# Substitutions in an antibody Fv against a LuxR-type domain

Target, an HTH luxR-type domain-containing protein from Hyphomonadaceae: MSAELQYDMNLSSRELDVLHWMAQGRSNAGIADMLDLSQETVGTYVKRIFAKLDVFDRTSAVMKGVMRGLVIASDPNVEAAAQQRRARSKRA

Starting Fv, heavy (VH) and light (VL) chains: VH: EVQLQQSGTVLARPGASVKMSCEASGYIFTRYPMHWLKKRPGQGLEWIGTIYPGDGEASYNQRFKGKAKLTAVTSTSTAYMELSSLTNEDSAVYYCTRRRIGEPGSYALDYWGQGTTLTVSS VL: DIQMTQTTSSLSASLGDRVTISCRASQDIEKYLTWYQQKPDGTVKLLIYYANKLQSGVPSRFSGSGSGTDYSLTISNLEQEDVANYFCQQIYDSPYTFGGGTKLEIK

Computed backbone of the complex, before any changes:
């Protein structure tokens, strides 16, 4: 799609940590507790993740994160969907 | 066992382009990001960019935009880097390396290729 | 860009010694600091991640410490196979940057 409008899509380690807990189904409050951060700070990281992955919600962020091999999701349906998408890209 | 096998030494002239390869084996190529790094003598390593074989996208260090182009061919589990408009500053050893996935904080480079030496001379 | 500095470029020590290799960041990197070992044959191994967590399969004589801007790799009870170049990397934010390395030799 439009790669021209994207900037650096590499997540920092803090952003990867946040995305990991999103992929485990944790709320922002749960993530804040896990990482010893305020909920406001977690919300800021979530917005950064959305911008870098070019997505607009948590479900899309987790799906793209799993598809790119950034995280492993706890929901087996998400993992299966990502595997199917990777298999289809091999056919291209 | 995981292996990253890089293509051989390249001799090139200023202004040319070169394409080097990194063939992955022993793991699911599309599941892991792959970094490319540059090492010049007397200097630390520099991160060039990352290829995501799962969707074919790449992201770049701003310093290497327009210099480097990263691609992946999933059918052969091979990543490629093309360097264009070569100068003496591009003479270096170049590494491909796999970024680990999993637990928080574990996003380190766990497997490295052996390196490809590029020499640019007039 | 975050600059990573290893002020000691080479270091000589005896078998059985304890050595400490330093790495400093130009800003707080919140412990997102990694240590690597490159052997003379060119092979690179991950040693430590998140400043102080030991990679699986790495001997316990390796340890990491630090926070903020100042980090260290400690190698206890030096062995001949520890002859290598040791370098740090920050992965706090892009571009990911490396220290210049510290070459360890056994005298």

The site spanned the target's Asp8–Leu11 segment, the helical face from Ser13 to His20, the Met67–Ile72 stretch, and the helix carrying Glu79 and Arg86. Numbering is sequential along each chain, and antibody residues are marked heavy or light. All structures and binding outcomes here were computed, not measured.

## 1. Heavy 101

Introduced into the starting design, heavy p.Ile101Leu produced a predicted gain in binding and was kept. Leucine retained this CDR-H3 position's packing on target Gly69 and Ile72 but lost Leu70, whose backbone now hydrogen-bonded to heavy Arg99. Heavy Tyr107 lost its bond to the target's Leu16 backbone. The different branching may have seated the loop better.

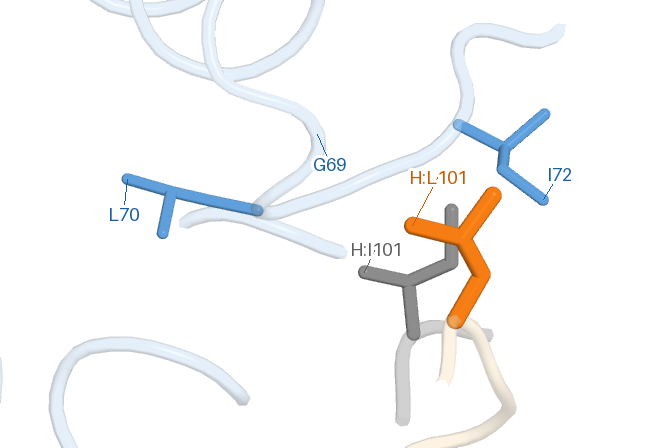
Heavy p.Ile101Leu near Gly69, Leu70 and Ile72, with the old side chain gray, the new orange and target residues blue. The close-ups each come from a single predicted structure, whose polar contacts are dashed; the description keeps to bonds found in a majority of the models.

## 2. Heavy 105 and light 32

Heavy p.Gly105Phe with light p.Tyr32Leu appeared to compromise predicted binding severely. Both original residues had hydrogen-bonded to target Asp17. Phenylalanine only grazed Arg14 and Asp17, while leucine, lacking a hydroxyl, kept just the Ser13 packing. Leaving the carboxylate short of partners was a plausible cost.

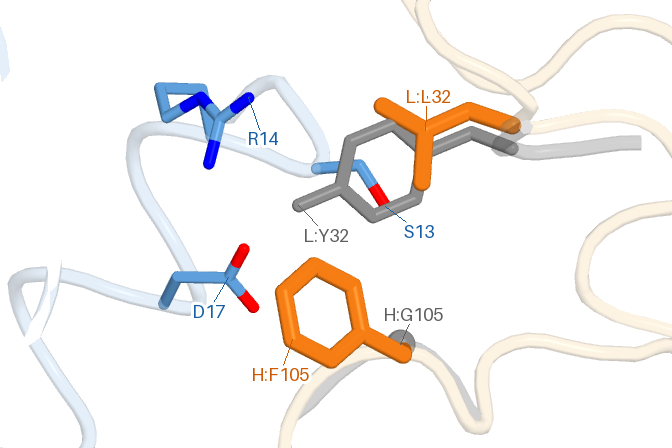
Light p.Tyr32Leu and heavy p.Gly105Phe with target Ser13, Arg14 and Asp17.

## 3. Heavy 30 and light 30

Heavy p.Thr30Lys and light p.Glu30Gln, both in first CDRs, together disfavored binding in the model. Lysine kept threonine's packing on target Arg86 and added a backbone hydrogen bond, but brought like charges together. Glutamine reduced the salt bridge with target Arg14 to a hydrogen bond. Either change could have been responsible.

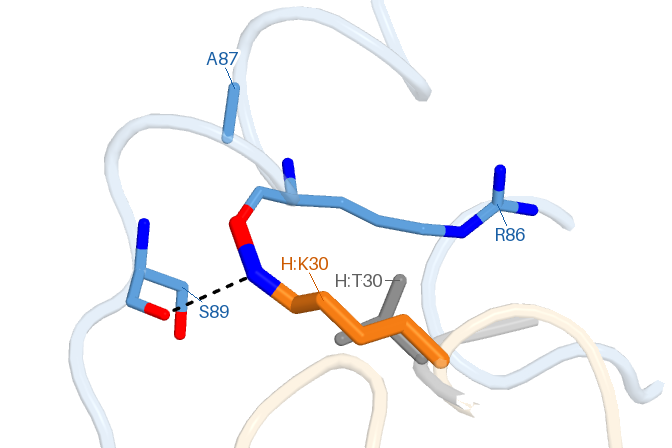
Heavy p.Thr30Lys beside target Arg86, Ala87 and Ser89.

## 4. Heavy 54

Heavy p.Gly54Asp weakened predicted binding. The CDR-H2 glycine had lightly brushed target Met67, Arg86 and Ser89. Aspartate packed on Met67, but neighboring heavy Asp55 lost its packing on target Arg68, suggesting that the added side chain disturbed the loop.

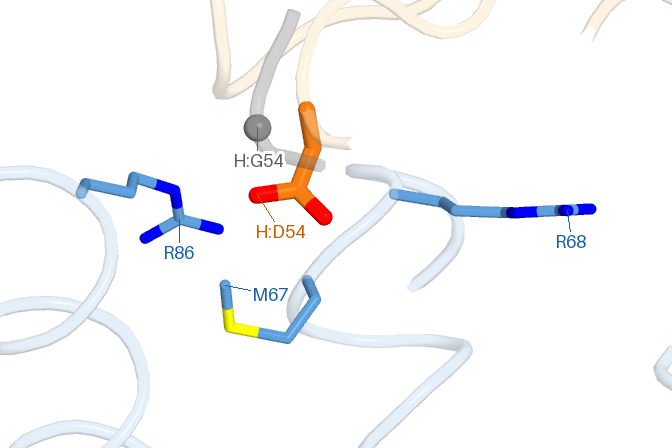
Heavy p.Gly54Asp with target Met67, Arg68 and Arg86.

## 5. Heavy 52 and 55, light 32

Combining heavy p.Tyr52Gln, heavy p.Asp55Val and light p.Tyr32Glu gave a large predicted loss relative to the best design so far. The tyrosines had hydrogen-bonded to target Asn10 and Asp17, respectively, and the aspartate had paired with Arg68. No reliable pose emerged, so the new contacts were unknown, though a glutamate near Asp17 would be expected to repel it.

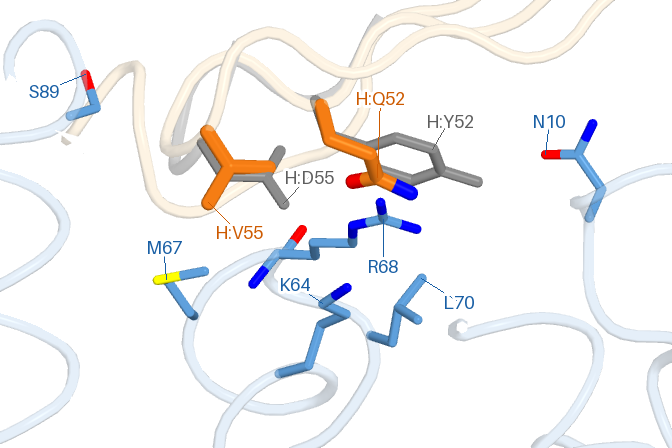
Heavy p.Asp55Val and p.Tyr52Gln, laid onto the earlier pose, near target Asn10, Met67 and Arg68.

## 6. Heavy 99

Introduced into the best design so far, heavy p.Arg99Gln produced no net change in predicted binding and was set aside. Arginine had packed on target Leu70 and hydrogen-bonded to its backbone; the shorter glutamine scarcely reached it. Heavy Leu101 gained packing on target Val71, perhaps compensating.

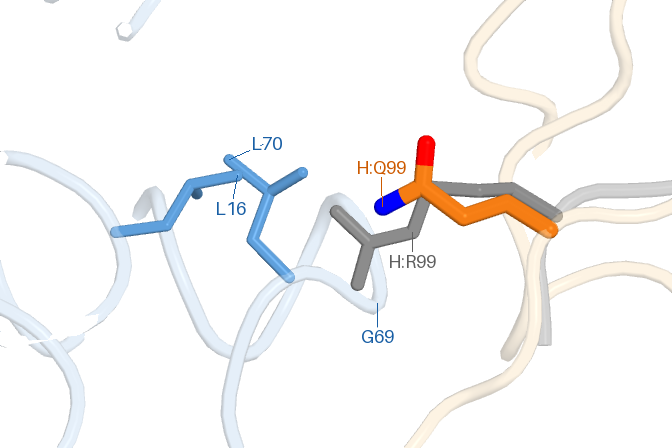
Heavy p.Arg99Gln with target Leu16, Gly69 and Leu70.

## 7. Heavy 52 and 104, light 30

Heavy p.Tyr52Thr, heavy p.Pro104Thr and light p.Glu30Trp together appeared to compromise modelled binding badly. They removed the tyrosine contacting target Asn10 and Arg68, the proline lying against Asp17, His20 and Trp21, and the glutamate paired with Arg14. The variant could not be placed with confidence, leaving the individual costs unresolved.

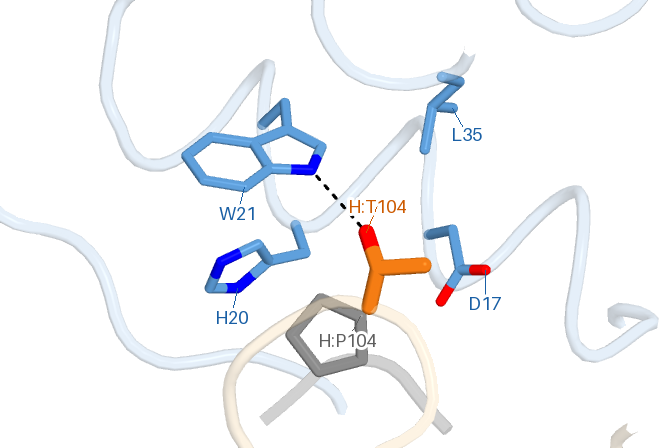
Heavy p.Pro104Thr with target Asp17, His20 and Trp21.

## 8. Heavy 31

Heavy p.Arg31Leu, in CDR-H1, disfavored predicted binding. Leucine preserved the packing on target Arg86 and removed a like-charge pairing, so the immediate contacts did not explain the loss. In the starting model, however, the arginine had formed a salt bridge with target Glu79, which leucine could never supply.

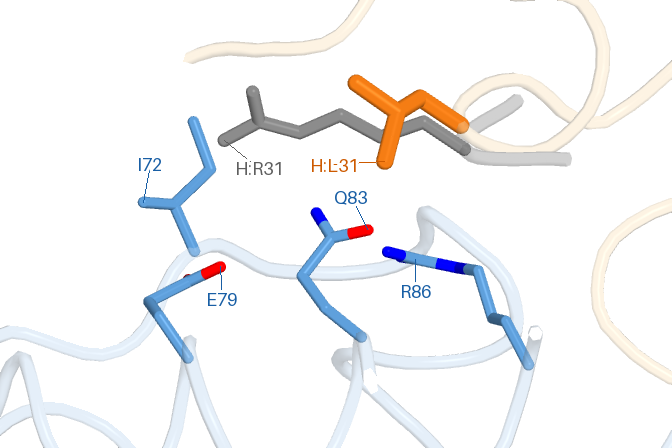
Heavy p.Arg31Leu near target Glu79, Gln83 and Arg86.

## 9. Heavy 105 and light 96

Heavy p.Gly105Pro with light p.Tyr96Trp strengthened predicted binding, and both were carried forward. Proline gave up glycine's backbone hydrogen bond to target Asp17 and packed on Leu16, His20 and Val71. Tryptophan stayed on target Asn10 but lost tyrosine's bond to the Leu11 backbone.

CDR-H3 contacts also shifted: heavy Glu103 gained target His20 and Ile72, while heavy Pro104 left His20 and Trp21. Better nonpolar packing may have outweighed the lost bonds, though neither substitution was tested alone.

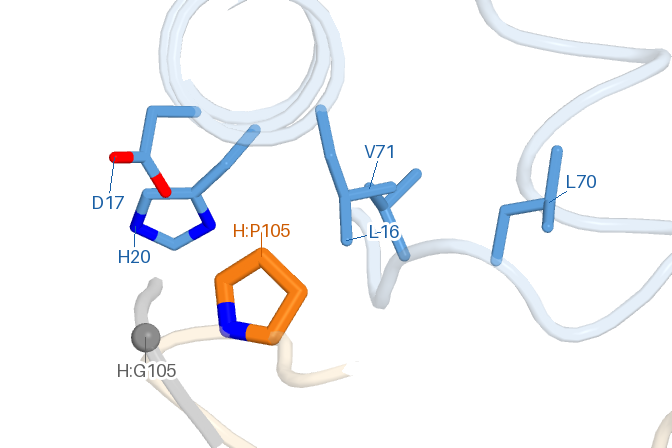
Heavy p.Gly105Pro near target Leu16, Asp17, His20 and Val71, with the old binder laid onto the new pose.

## 10. Light 91 and 94

For light p.Ile91Thr with light p.Ser94Asp, the computed result was parity with the best design so far, and neither was adopted here. Threonine preserved the CDR-L3 backbone bond to target Ser13. Aspartate traded serine's hydrogen bond with target Asp8 for bonds to the side chain and backbone of Asn10. Heavy Lys65 paired with Asp8 while heavy Trp47 left Asn10, an apparently even exchange.

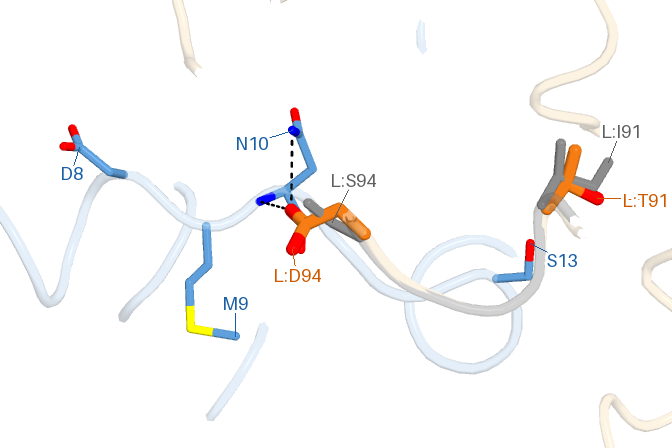
Light p.Ser94Asp and p.Ile91Thr with target Asp8, Asn10 and Ser13.

## 11. Light 91

Introduced alone, light p.Ile91Thr produced no net change in predicted binding and was not retained. The bond to target Ser13 survived, as expected for a main-chain contact. Heavy Trp47 again lost target Asn10, at no evident cost.

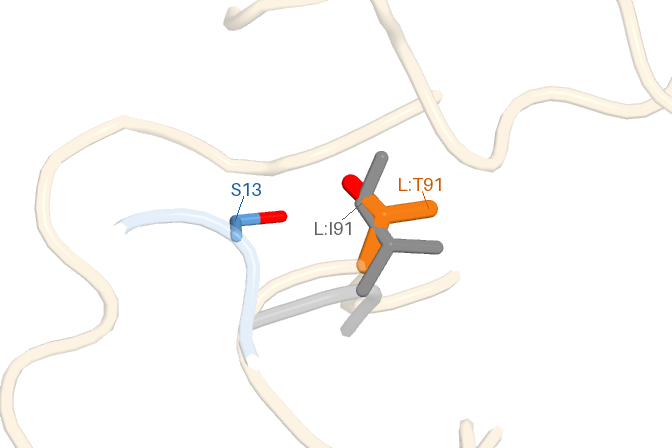
Light p.Ile91Thr beside target Ser13.

## 12. Heavy 107, light 94 and 96

Heavy p.Tyr107Met, light p.Ser94Thr and light p.Trp96Leu together appeared to cut predicted binding sharply. Methionine kept target Leu16 but lost tyrosine's packing and backbone bond at Leu11. Threonine still touched Asn10 but dropped the Asp8 bond, and leucine, unlike tryptophan on Asn10, found no stable contact. The hold on the target's N-terminal segment probably loosened.

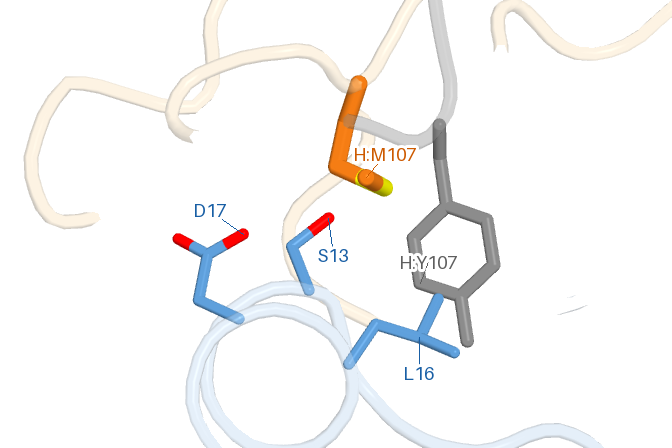
Heavy p.Tyr107Met with target Ser13, Leu16 and Asp17, the old binder laid onto the new pose.

## 13. Heavy 30 and 103, light 92

Heavy p.Thr30Ser, heavy p.Glu103Tyr and light p.Tyr92Thr, all in CDRs, had a neutral combined influence on predicted binding and were left behind. Serine still packed on target Arg86, and threonine kept the main-chain bond with Ser13. The new tyrosine retained His20 but lost Ile72. Most contacts thus seemed tolerant of these side chains.

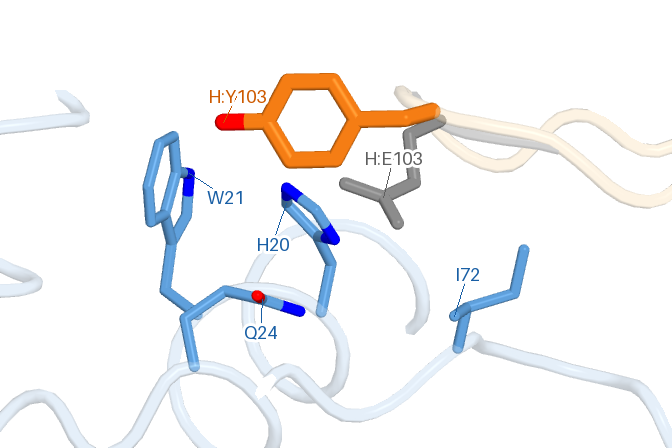
Heavy p.Glu103Tyr near target His20, Trp21 and Ile72.

## 14. Heavy 99, light 91 and 94

Heavy p.Arg99Gln, light p.Ile91Thr and light p.Ser94Asp together strengthened predicted binding, and all were kept. Glutamine surrendered arginine's bonds to the target's Gly69 and Leu70 backbone, while threonine held Ser13. Aspartate hydrogen-bonded to and packed on Asn10, heavy Lys65 paired with target Asp8, and light Tyr32 gained packing on target Asp17.

The light pair had been neutral, as had the glutamine on an earlier background. The gain therefore seemed to depend on context, and the contacts did not fully explain it.

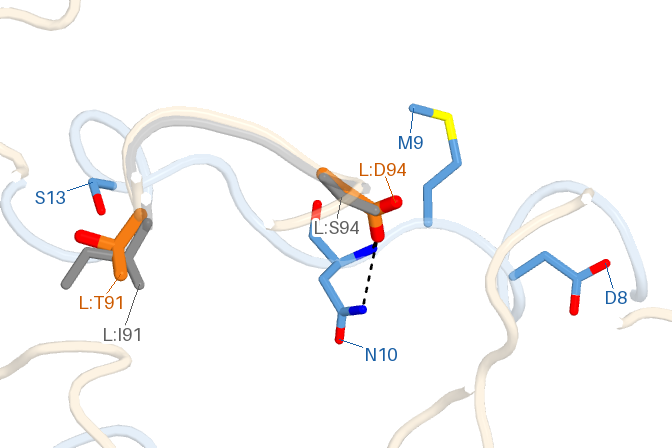
Light p.Ser94Asp and p.Ile91Thr with target Asp8, Met9, Asn10 and Ser13.

## 15. Heavy 33, 52 and 101

For heavy p.Pro33Arg, p.Tyr52Phe and p.Leu101Asp, the computed result was a large loss relative to the best design so far. The pose changed, and none of the new residues held a lasting contact. Arginine replaced a proline packed on target Arg68 and Gly69, phenylalanine lacked the hydroxyl for bonding to Asn10, and aspartate brought charge where leucine had met Gly69, Val71 and Ile72. Any could have contributed.

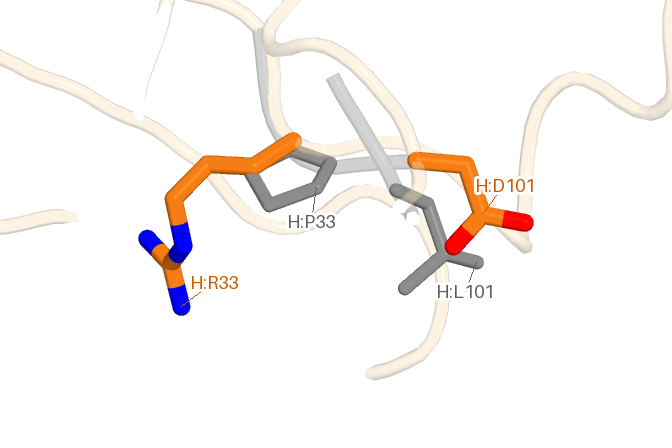
Heavy p.Leu101Asp and p.Pro33Arg, with the old binder laid onto the new pose and no target residue close enough to draw.

## What the predictions favor

Design 14 was best overall, with a confidently modelled interface and far better predicted binding than the start. It carried heavy p.Arg99Gln, p.Ile101Leu and p.Gly105Pro, and light p.Ile91Thr, p.Ser94Asp and p.Tyr96Trp.

Final sequence: VH: EVQLQQSGTVLARPGASVKMSCEASGYIFTRYPMHWLKKRPGQGLEWIGTIYPGDGEASYNQRFKGKAKLTAVTSTSTAYMELSSLTNEDSAVYYCTRQRLGEPPSYALDYWGQGTTLTVSS VL: DIQMTQTTSSLSASLGDRVTISCRASQDIEKYLTWYQQKPDGTVKLLIYYANKLQSGVPSRFSGSGSGTDYSLTISNLEQEDVANYFCQQTYDDPWTFGGGTKLEIK

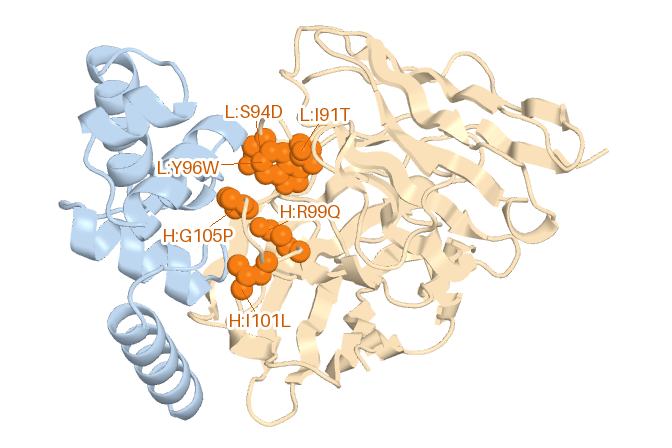
The final complex, target pale blue and binder pale orange, with side chains that differ from the start as orange spheres.

The predictions favor nonpolar CDR-H3 packing: heavy Leu101 and Pro105 against the target's Leu16, His20 and Gly69–Ile72 surface, and heavy Tyr107 on Leu11 and Leu16. Around target Asn10 they favor hydrogen-bonding and aromatic side chains, namely heavy Tyr52 and Ser59 and light Asp94 and Trp96. Light 91 and 92 bind target Ser13 through their backbones and tolerate threonine.

Charged target residues appear to want matched partners: heavy Lys65 for Asp8, light Glu30 for Arg14, the light Tyr32 hydroxyl for Asp17, heavy Asp55 for Arg68, and heavy Arg31 for Glu79. The models argue against aspartate at heavy 54 and leucine at heavy 31. On evidence from combined substitutions only, they also discourage phenylalanine at heavy 105, charge at heavy 33 or 101, and replacing the tyrosines at heavy 52, heavy 107 or light 32.